Biochemist: The target is a reverse transcriptase RNase H-like domain-containing protein from Austropuccinia psidii MF-1, possibly just one domain, and the binder is a nanobody.

Target: MPDFKLPFKLYIDSTGDGVGAALHQVQIINDKPVEGPICFISRQIKPTEARYGASQMECLCLVWDLEELNYLLEGCAFEVITDCTTVESLLNMKTPNRHILRWQIAIQEYRGNMSIVHKNGNIHKKCRWNEHIDITK

Starting nanobody: QVQLQESGGGLVQAGGSLRLSCAASGSTSGIRDMGWYRQAPGKLRELVAAIDSTGFTKYADSVKGRFTISRDNAKNTVYLQMNSLKAEDTAVYYCNALRRPNGVLDFYWGQGTQVTVSS

How does it sit?

Structural biologist: All the structures and effects here are computed predictions, evaluated at the interface, rather than measurements. Numbering is sequential along each chain, without an antibody scheme. The nanobody covers the target's strand residues P37 to Q44, with its Y37, L47, A50 and K58 gathered around target F40. CDR1 and CDR3 reach the target helix carrying E68, Y71 and L72.

Biochemist: What does the mutation D33S do in CDR1?

Structural biologist: D33 only grazes target F40, I41 and S42. Serine is computed to be unfavorable, and the candidate has no reliable placement. It may be too short to reach the strand. The starting design remains the parent sequence, the best so far, on which each candidate is built.

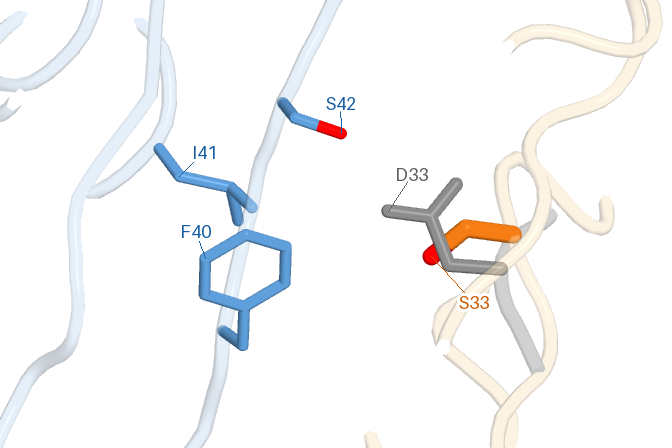
D33S beside target F40, I41 and S42, with the old side chain gray, the new one orange and target residues blue. These views use one predicted model apiece and draw its polar contacts as dashes; the text goes by what most predictions agree on, which may be fewer bonds.

Biochemist: How about Y59L with L105I?

Structural biologist: Y59 in CDR2 has no consistent contact, while L105 in CDR3 brushes target C39 and E68. The pair is computed to be favorable and enters the parent sequence. I105 packs against target L69, Y71 and L72, and binder F56 gains target G18. L59 still has no steady partner, so hydrophobic packing on the helix is the likelier cause, though neither mutation is isolated.

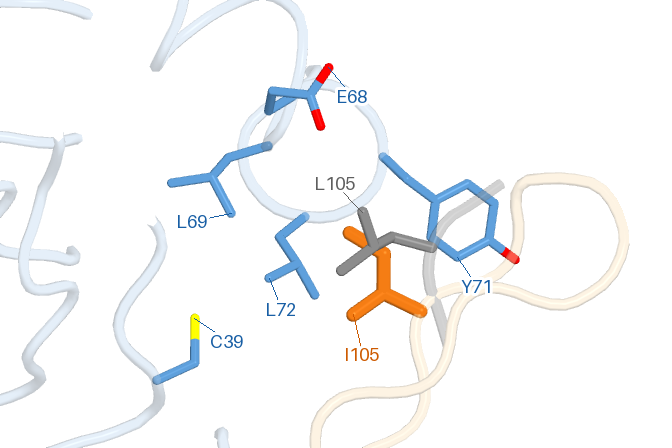
L105I with target C39, E68, L69, Y71 and L72.

Biochemist: And A50G with F56R, both in CDR2?

Structural biologist: A50 rests on target F40, and F56 lies across target D17, G18 and S42 to Q44. This candidate is computed to be strongly unfavorable, with no dependable pose. Removing a methyl group and trading a ring for a flexible cation could each cost packing.

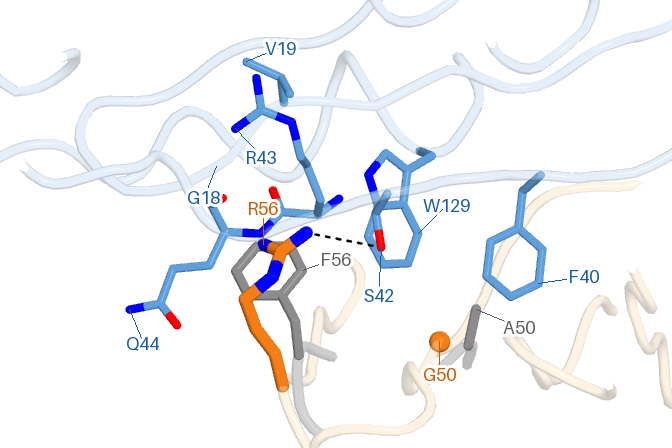
A50G and F56R near target G18, F40, S42, R43 and Q44.

Biochemist: What happens with D33N?

Structural biologist: The aspartate skims target F40 to S42, and its amide counterpart is computed to be roughly neutral. Asparagine keeps those light contacts, perhaps because its shape is similar. Binder R100 gains a hydrogen bond to the target E67 backbone, but the mutation is not carried forward.

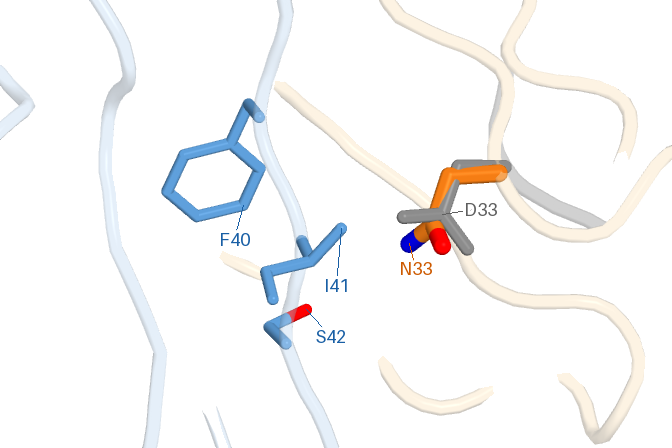
D33N next to target F40, I41 and S42.

Biochemist: And D33K?

Structural biologist: Here lysine replaces the aspartate at the edge of that same strand. The result is computed to be highly unfavorable, and no convincing complex emerges. A long, positive side chain probably fits poorly where the compact aspartate and asparagine are accepted.

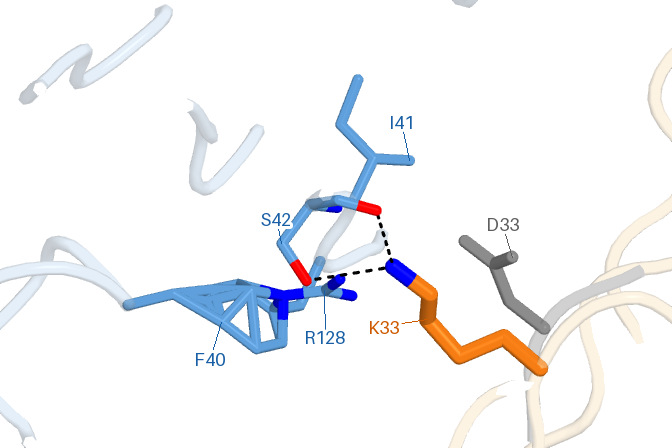
D33K with target F40, I41, S42 and R128.

Biochemist: What about A50K together with K58R?

Structural biologist: Both CDR2 residues contact target F40, and K58 forms a salt bridge with target D13. The combination is computed to be very unfavorable, leaving the nanobody's position uncertain. Arginine preserves the charge, so I suspect crowding by lysine in alanine's small space, but either could be responsible.

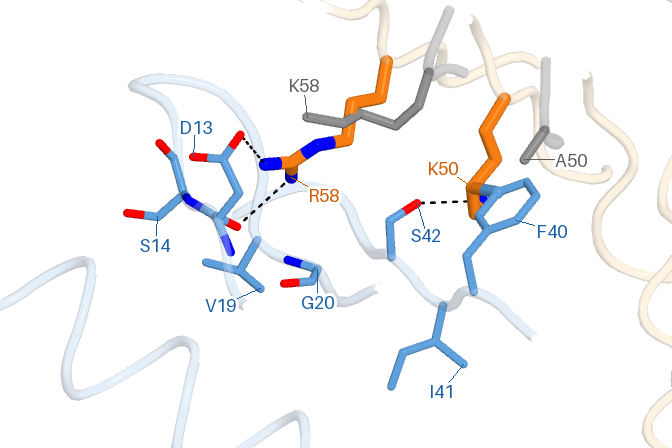
A50K and K58R around target D13, F40, I41 and S42.

Biochemist: Suppose D33N is paired with L98Y?

Structural biologist: D33 has its faint strand contacts, and L98 in CDR3 leans on target C39. Together the mutations are computed to be favorable, and both join the parent sequence. Y98 packs against target C39, I41, E68 and L69, hydrogen bonding to E68's side chain and backbone. N33 now meets target I41 and hydrogen bonds to S42, while binder N96 bonds to the target I38 backbone. Since D33N alone changes little, tyrosine bridging strand and helix probably drives the gain, possibly with asparagine's help.

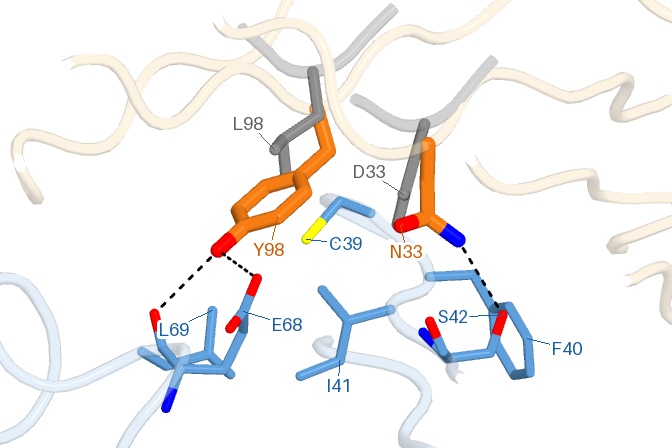
D33N and L98Y among target C39 to S42, E68 and L69.

Biochemist: How do D52Y and G103R fare together?

Structural biologist: D52 in CDR2 lightly touches target S42 to Q44, and G103 in CDR3 just reaches target Y71. They are computed to be sharply unfavorable, with no trustworthy pose. Both add bulk close to the target, which may cause crowding, but their effects cannot be separated.

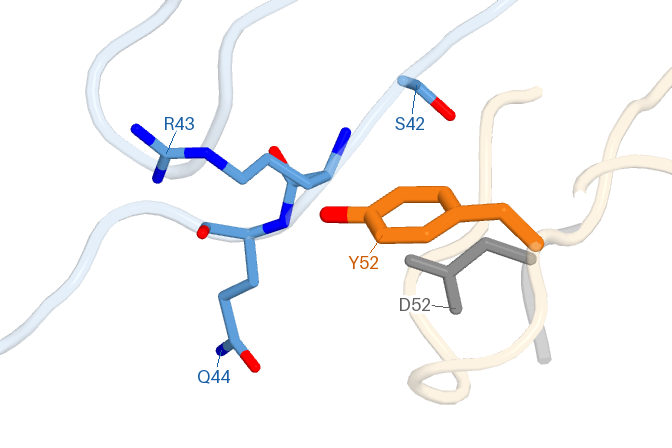
D52Y laid onto the parent's pose, beside target S42, R43 and Q44.

Biochemist: What of Y98L with I105P?

Structural biologist: Y98 links target C39 and I41 to E68 and L69, while I105 sits on target L69 and L72. This candidate is computed to be markedly unfavorable. L98 merely grazes target F40 and I41, P105 contacts target Y71 and L72, and binder N33 and N96 lose their hydrogen bonds. That fits tyrosine supporting a wider network, although proline may also distort the loop.

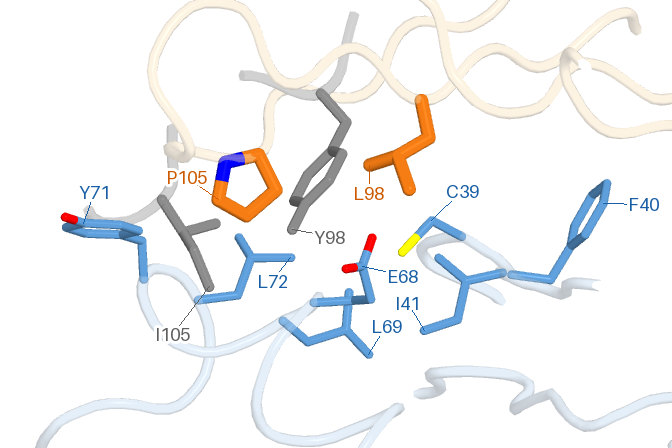
Y98L and I105P with target C39 to I41, E68, L69, Y71 and L72.

Biochemist: And K58L plus V104M?

Structural biologist: K58 pairs with target D13 and lies against F40; V104 in CDR3 brushes target Y71. The change is computed to be unfavorable. The nanobody shifts, with L58 on target F40 and W129, and both M104 and I105 on target Y71. The salt bridge disappears, as do binder N96's hydrogen bond and Y98's contact with target C39. The new packing apparently fails to repay those losses.

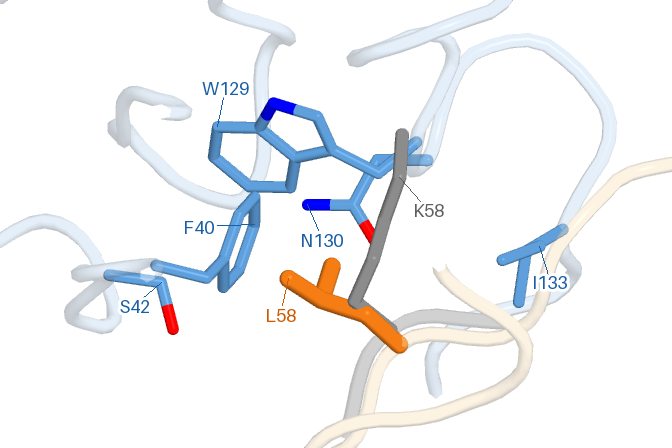
K58L near target F40, S42 and W129, with the parent laid onto the new pose.

Biochemist: What does F107M do?

Structural biologist: This CDR3 ring nestles among target P2, I38, C39 and L72. Methionine is computed to be strongly unfavorable. It retains only target I38 and C39. Binder N96 and Y98 also lose their hydrogen bonds to the target backbone, and Y98 leaves target C39. The broad ring likely fills this hydrophobic patch and steadies its neighbors as a flexible chain cannot.

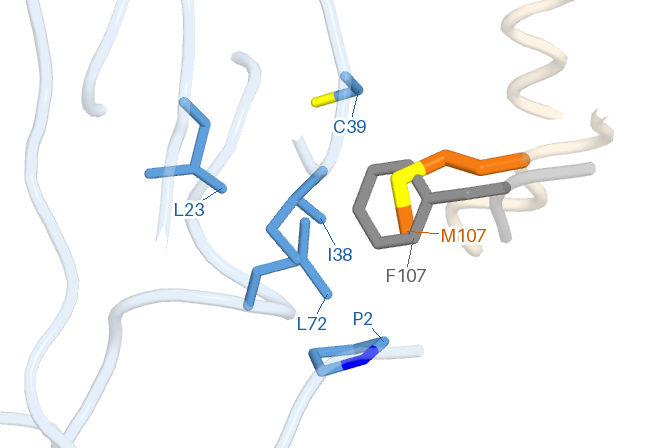
F107M among target P2, L23, I38, C39 and L72.

Biochemist: How about Y98K?

Structural biologist: The tyrosine spans strand and helix, hydrogen bonding to target E68. Its replacement is computed to be very unfavorable, and the pose becomes unreliable. Lysine could in principle pair with glutamate, but charge seems a poor substitute for the ring's packing and hydroxyl.

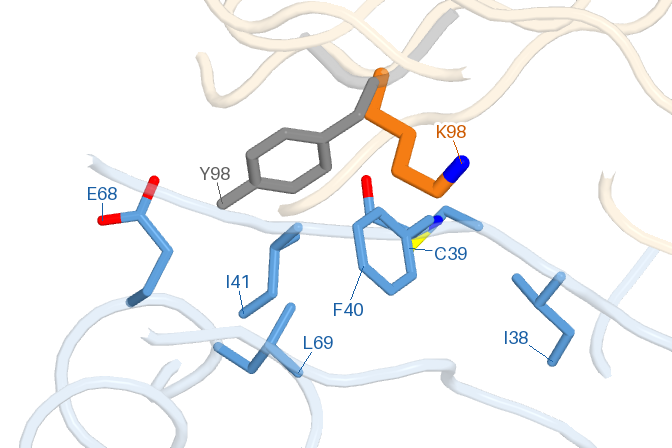
Y98K laid onto the parent's pose, near target C39, I41, E68 and L69.

Biochemist: And F56R on its own?

Structural biologist: F56 covers target D17, G18 and S42 to Q44. Even alone, arginine is computed to be highly unfavorable, with no settled placement. Despite the acidic target D17, this surface seems to prefer a flat ring, and target R43 may repel the added charge.

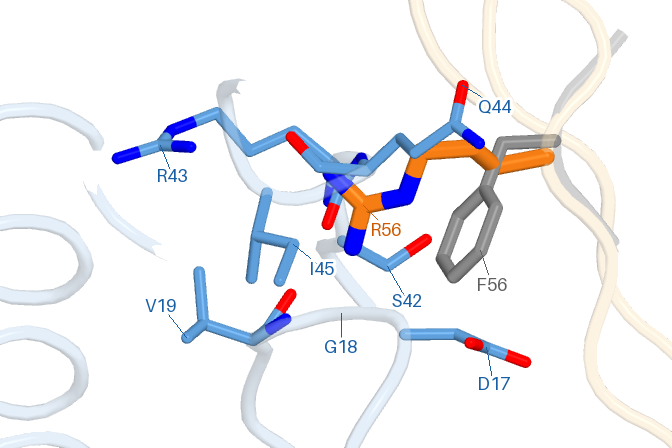
F56R laid onto the parent's pose, by target D17, G18 and S42 to Q44.

Biochemist: What about N96K with F107V?

Structural biologist: N96 in CDR3 hydrogen bonds to the target I38 backbone, and F107 occupies the adjoining hydrophobic patch. Computed to be severely unfavorable, this candidate yields no credible pose. Valine may underfill the patch and lysine may disrupt the bond, in unknown shares.

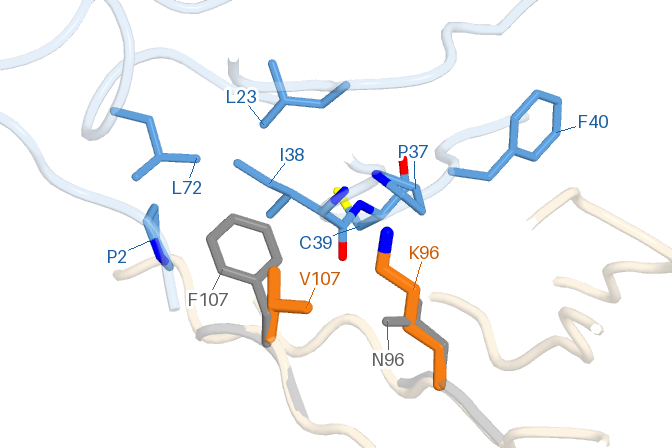
N96K and F107V laid onto the parent's pose, with target P2, I38, C39 and L72.

Biochemist: What happens with G103F?

Structural biologist: Glycine makes only glancing contact with target Y71. Phenylalanine is computed to be favorable and becomes part of the parent sequence. It packs against that tyrosine, plausibly supplying an aromatic partner where there was no side chain.

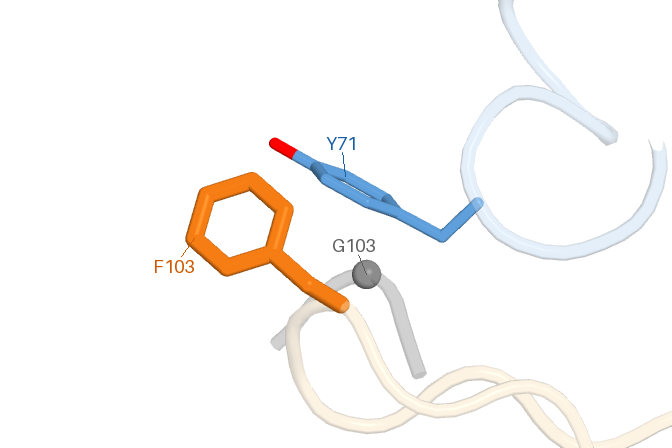
G103F beside target Y71.

Biochemist: And R32F combined with Y98F?

Structural biologist: Both original residues engage target E68, R32 from CDR1 by a salt bridge and Y98 by hydrogen bonds and packing. The pair is computed to be strongly unfavorable, without a well-defined complex. Phenylalanine offers neither charge nor hydroxyl, so the glutamate presumably loses two polar partners, though which matters more is unresolved.

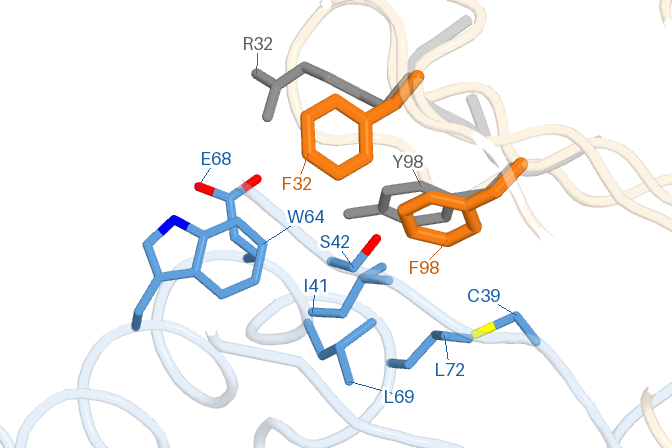
R32F and Y98F around target C39, I41, W64, E68 and L69.

Biochemist: How does F56W with R100T come out?

Structural biologist: F56 lies on its patch around target G18 and R43, while R100 in CDR3 touches target E68 and hydrogen bonds to its backbone. The outcome is computed to be very unfavorable, and the placement is uncertain. Tryptophan may be too large, threonine too short, or both.

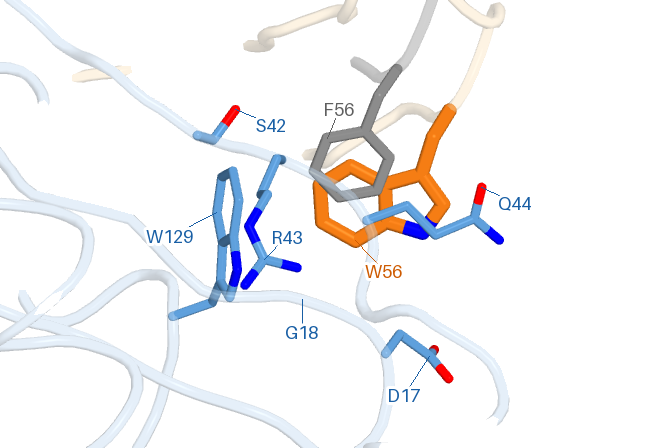
F56W with target D17, G18, S42 to Q44 and W129.

Biochemist: What about D52S?

Structural biologist: D52 sits at the fringe of target S42, R43 and Q44. Serine is computed to be favorable, and the parent sequence takes it up. S52 only brushes target S42, so the contacts do not explain the gain.

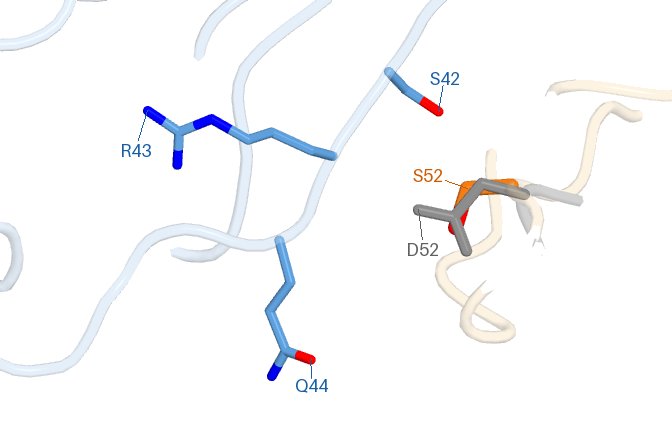
D52S beside target S42, R43 and Q44.

Biochemist: Which design is best overall?

Structural biologist: The one carrying D33N, D52S, Y59L, L98Y, G103F and L105I. It is computed to be far more favorable than the start, with a confidently predicted interface.

Final nanobody: QVQLQESGGGLVQAGGSLRLSCAASGSTSGIRNMGWYRQAPGKLRELVAAISSTGFTKLADSVKGRFTISRDNAKNTVYLQMNSLKAEDTAVYYCNAYRRPNFVIDFYWGQGTQVTVSS

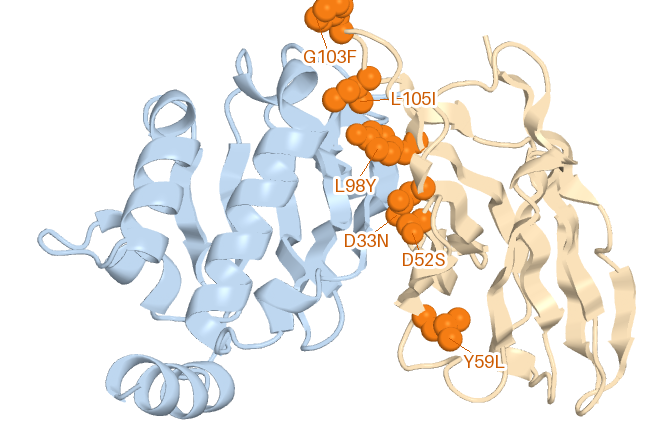
The final complex, with the target pale blue, the binder pale orange and side chains that differ from the start as orange spheres.

Biochemist: So what does this target want from a binder?

Structural biologist: The predictions favor holding its strand and helix together. On the binder, that means a tyrosine at 98 bridging the two, phenylalanine at 107 in the hydrophobic patch, and phenylalanine at 56 over target G18 and R43. An aromatic ring at 103, and probably isoleucine at 105, suit the helix around target Y71.

They also favor compact amides at binder 33 and 96 for hydrogen bonds to the strand, serine at 52, and retaining Y37, L47 and A50 along the strand near target F40. The salt bridges from R32 to target E68 and K58 to target D13 look worth keeping, as does R100's hold on the helix, though the evidence at 32, 50, 58, 96 and 100 comes only from paired mutations. The predictions discourage long positive side chains at 33, 56 and 98, serine at 33, and giving up the ring at 107.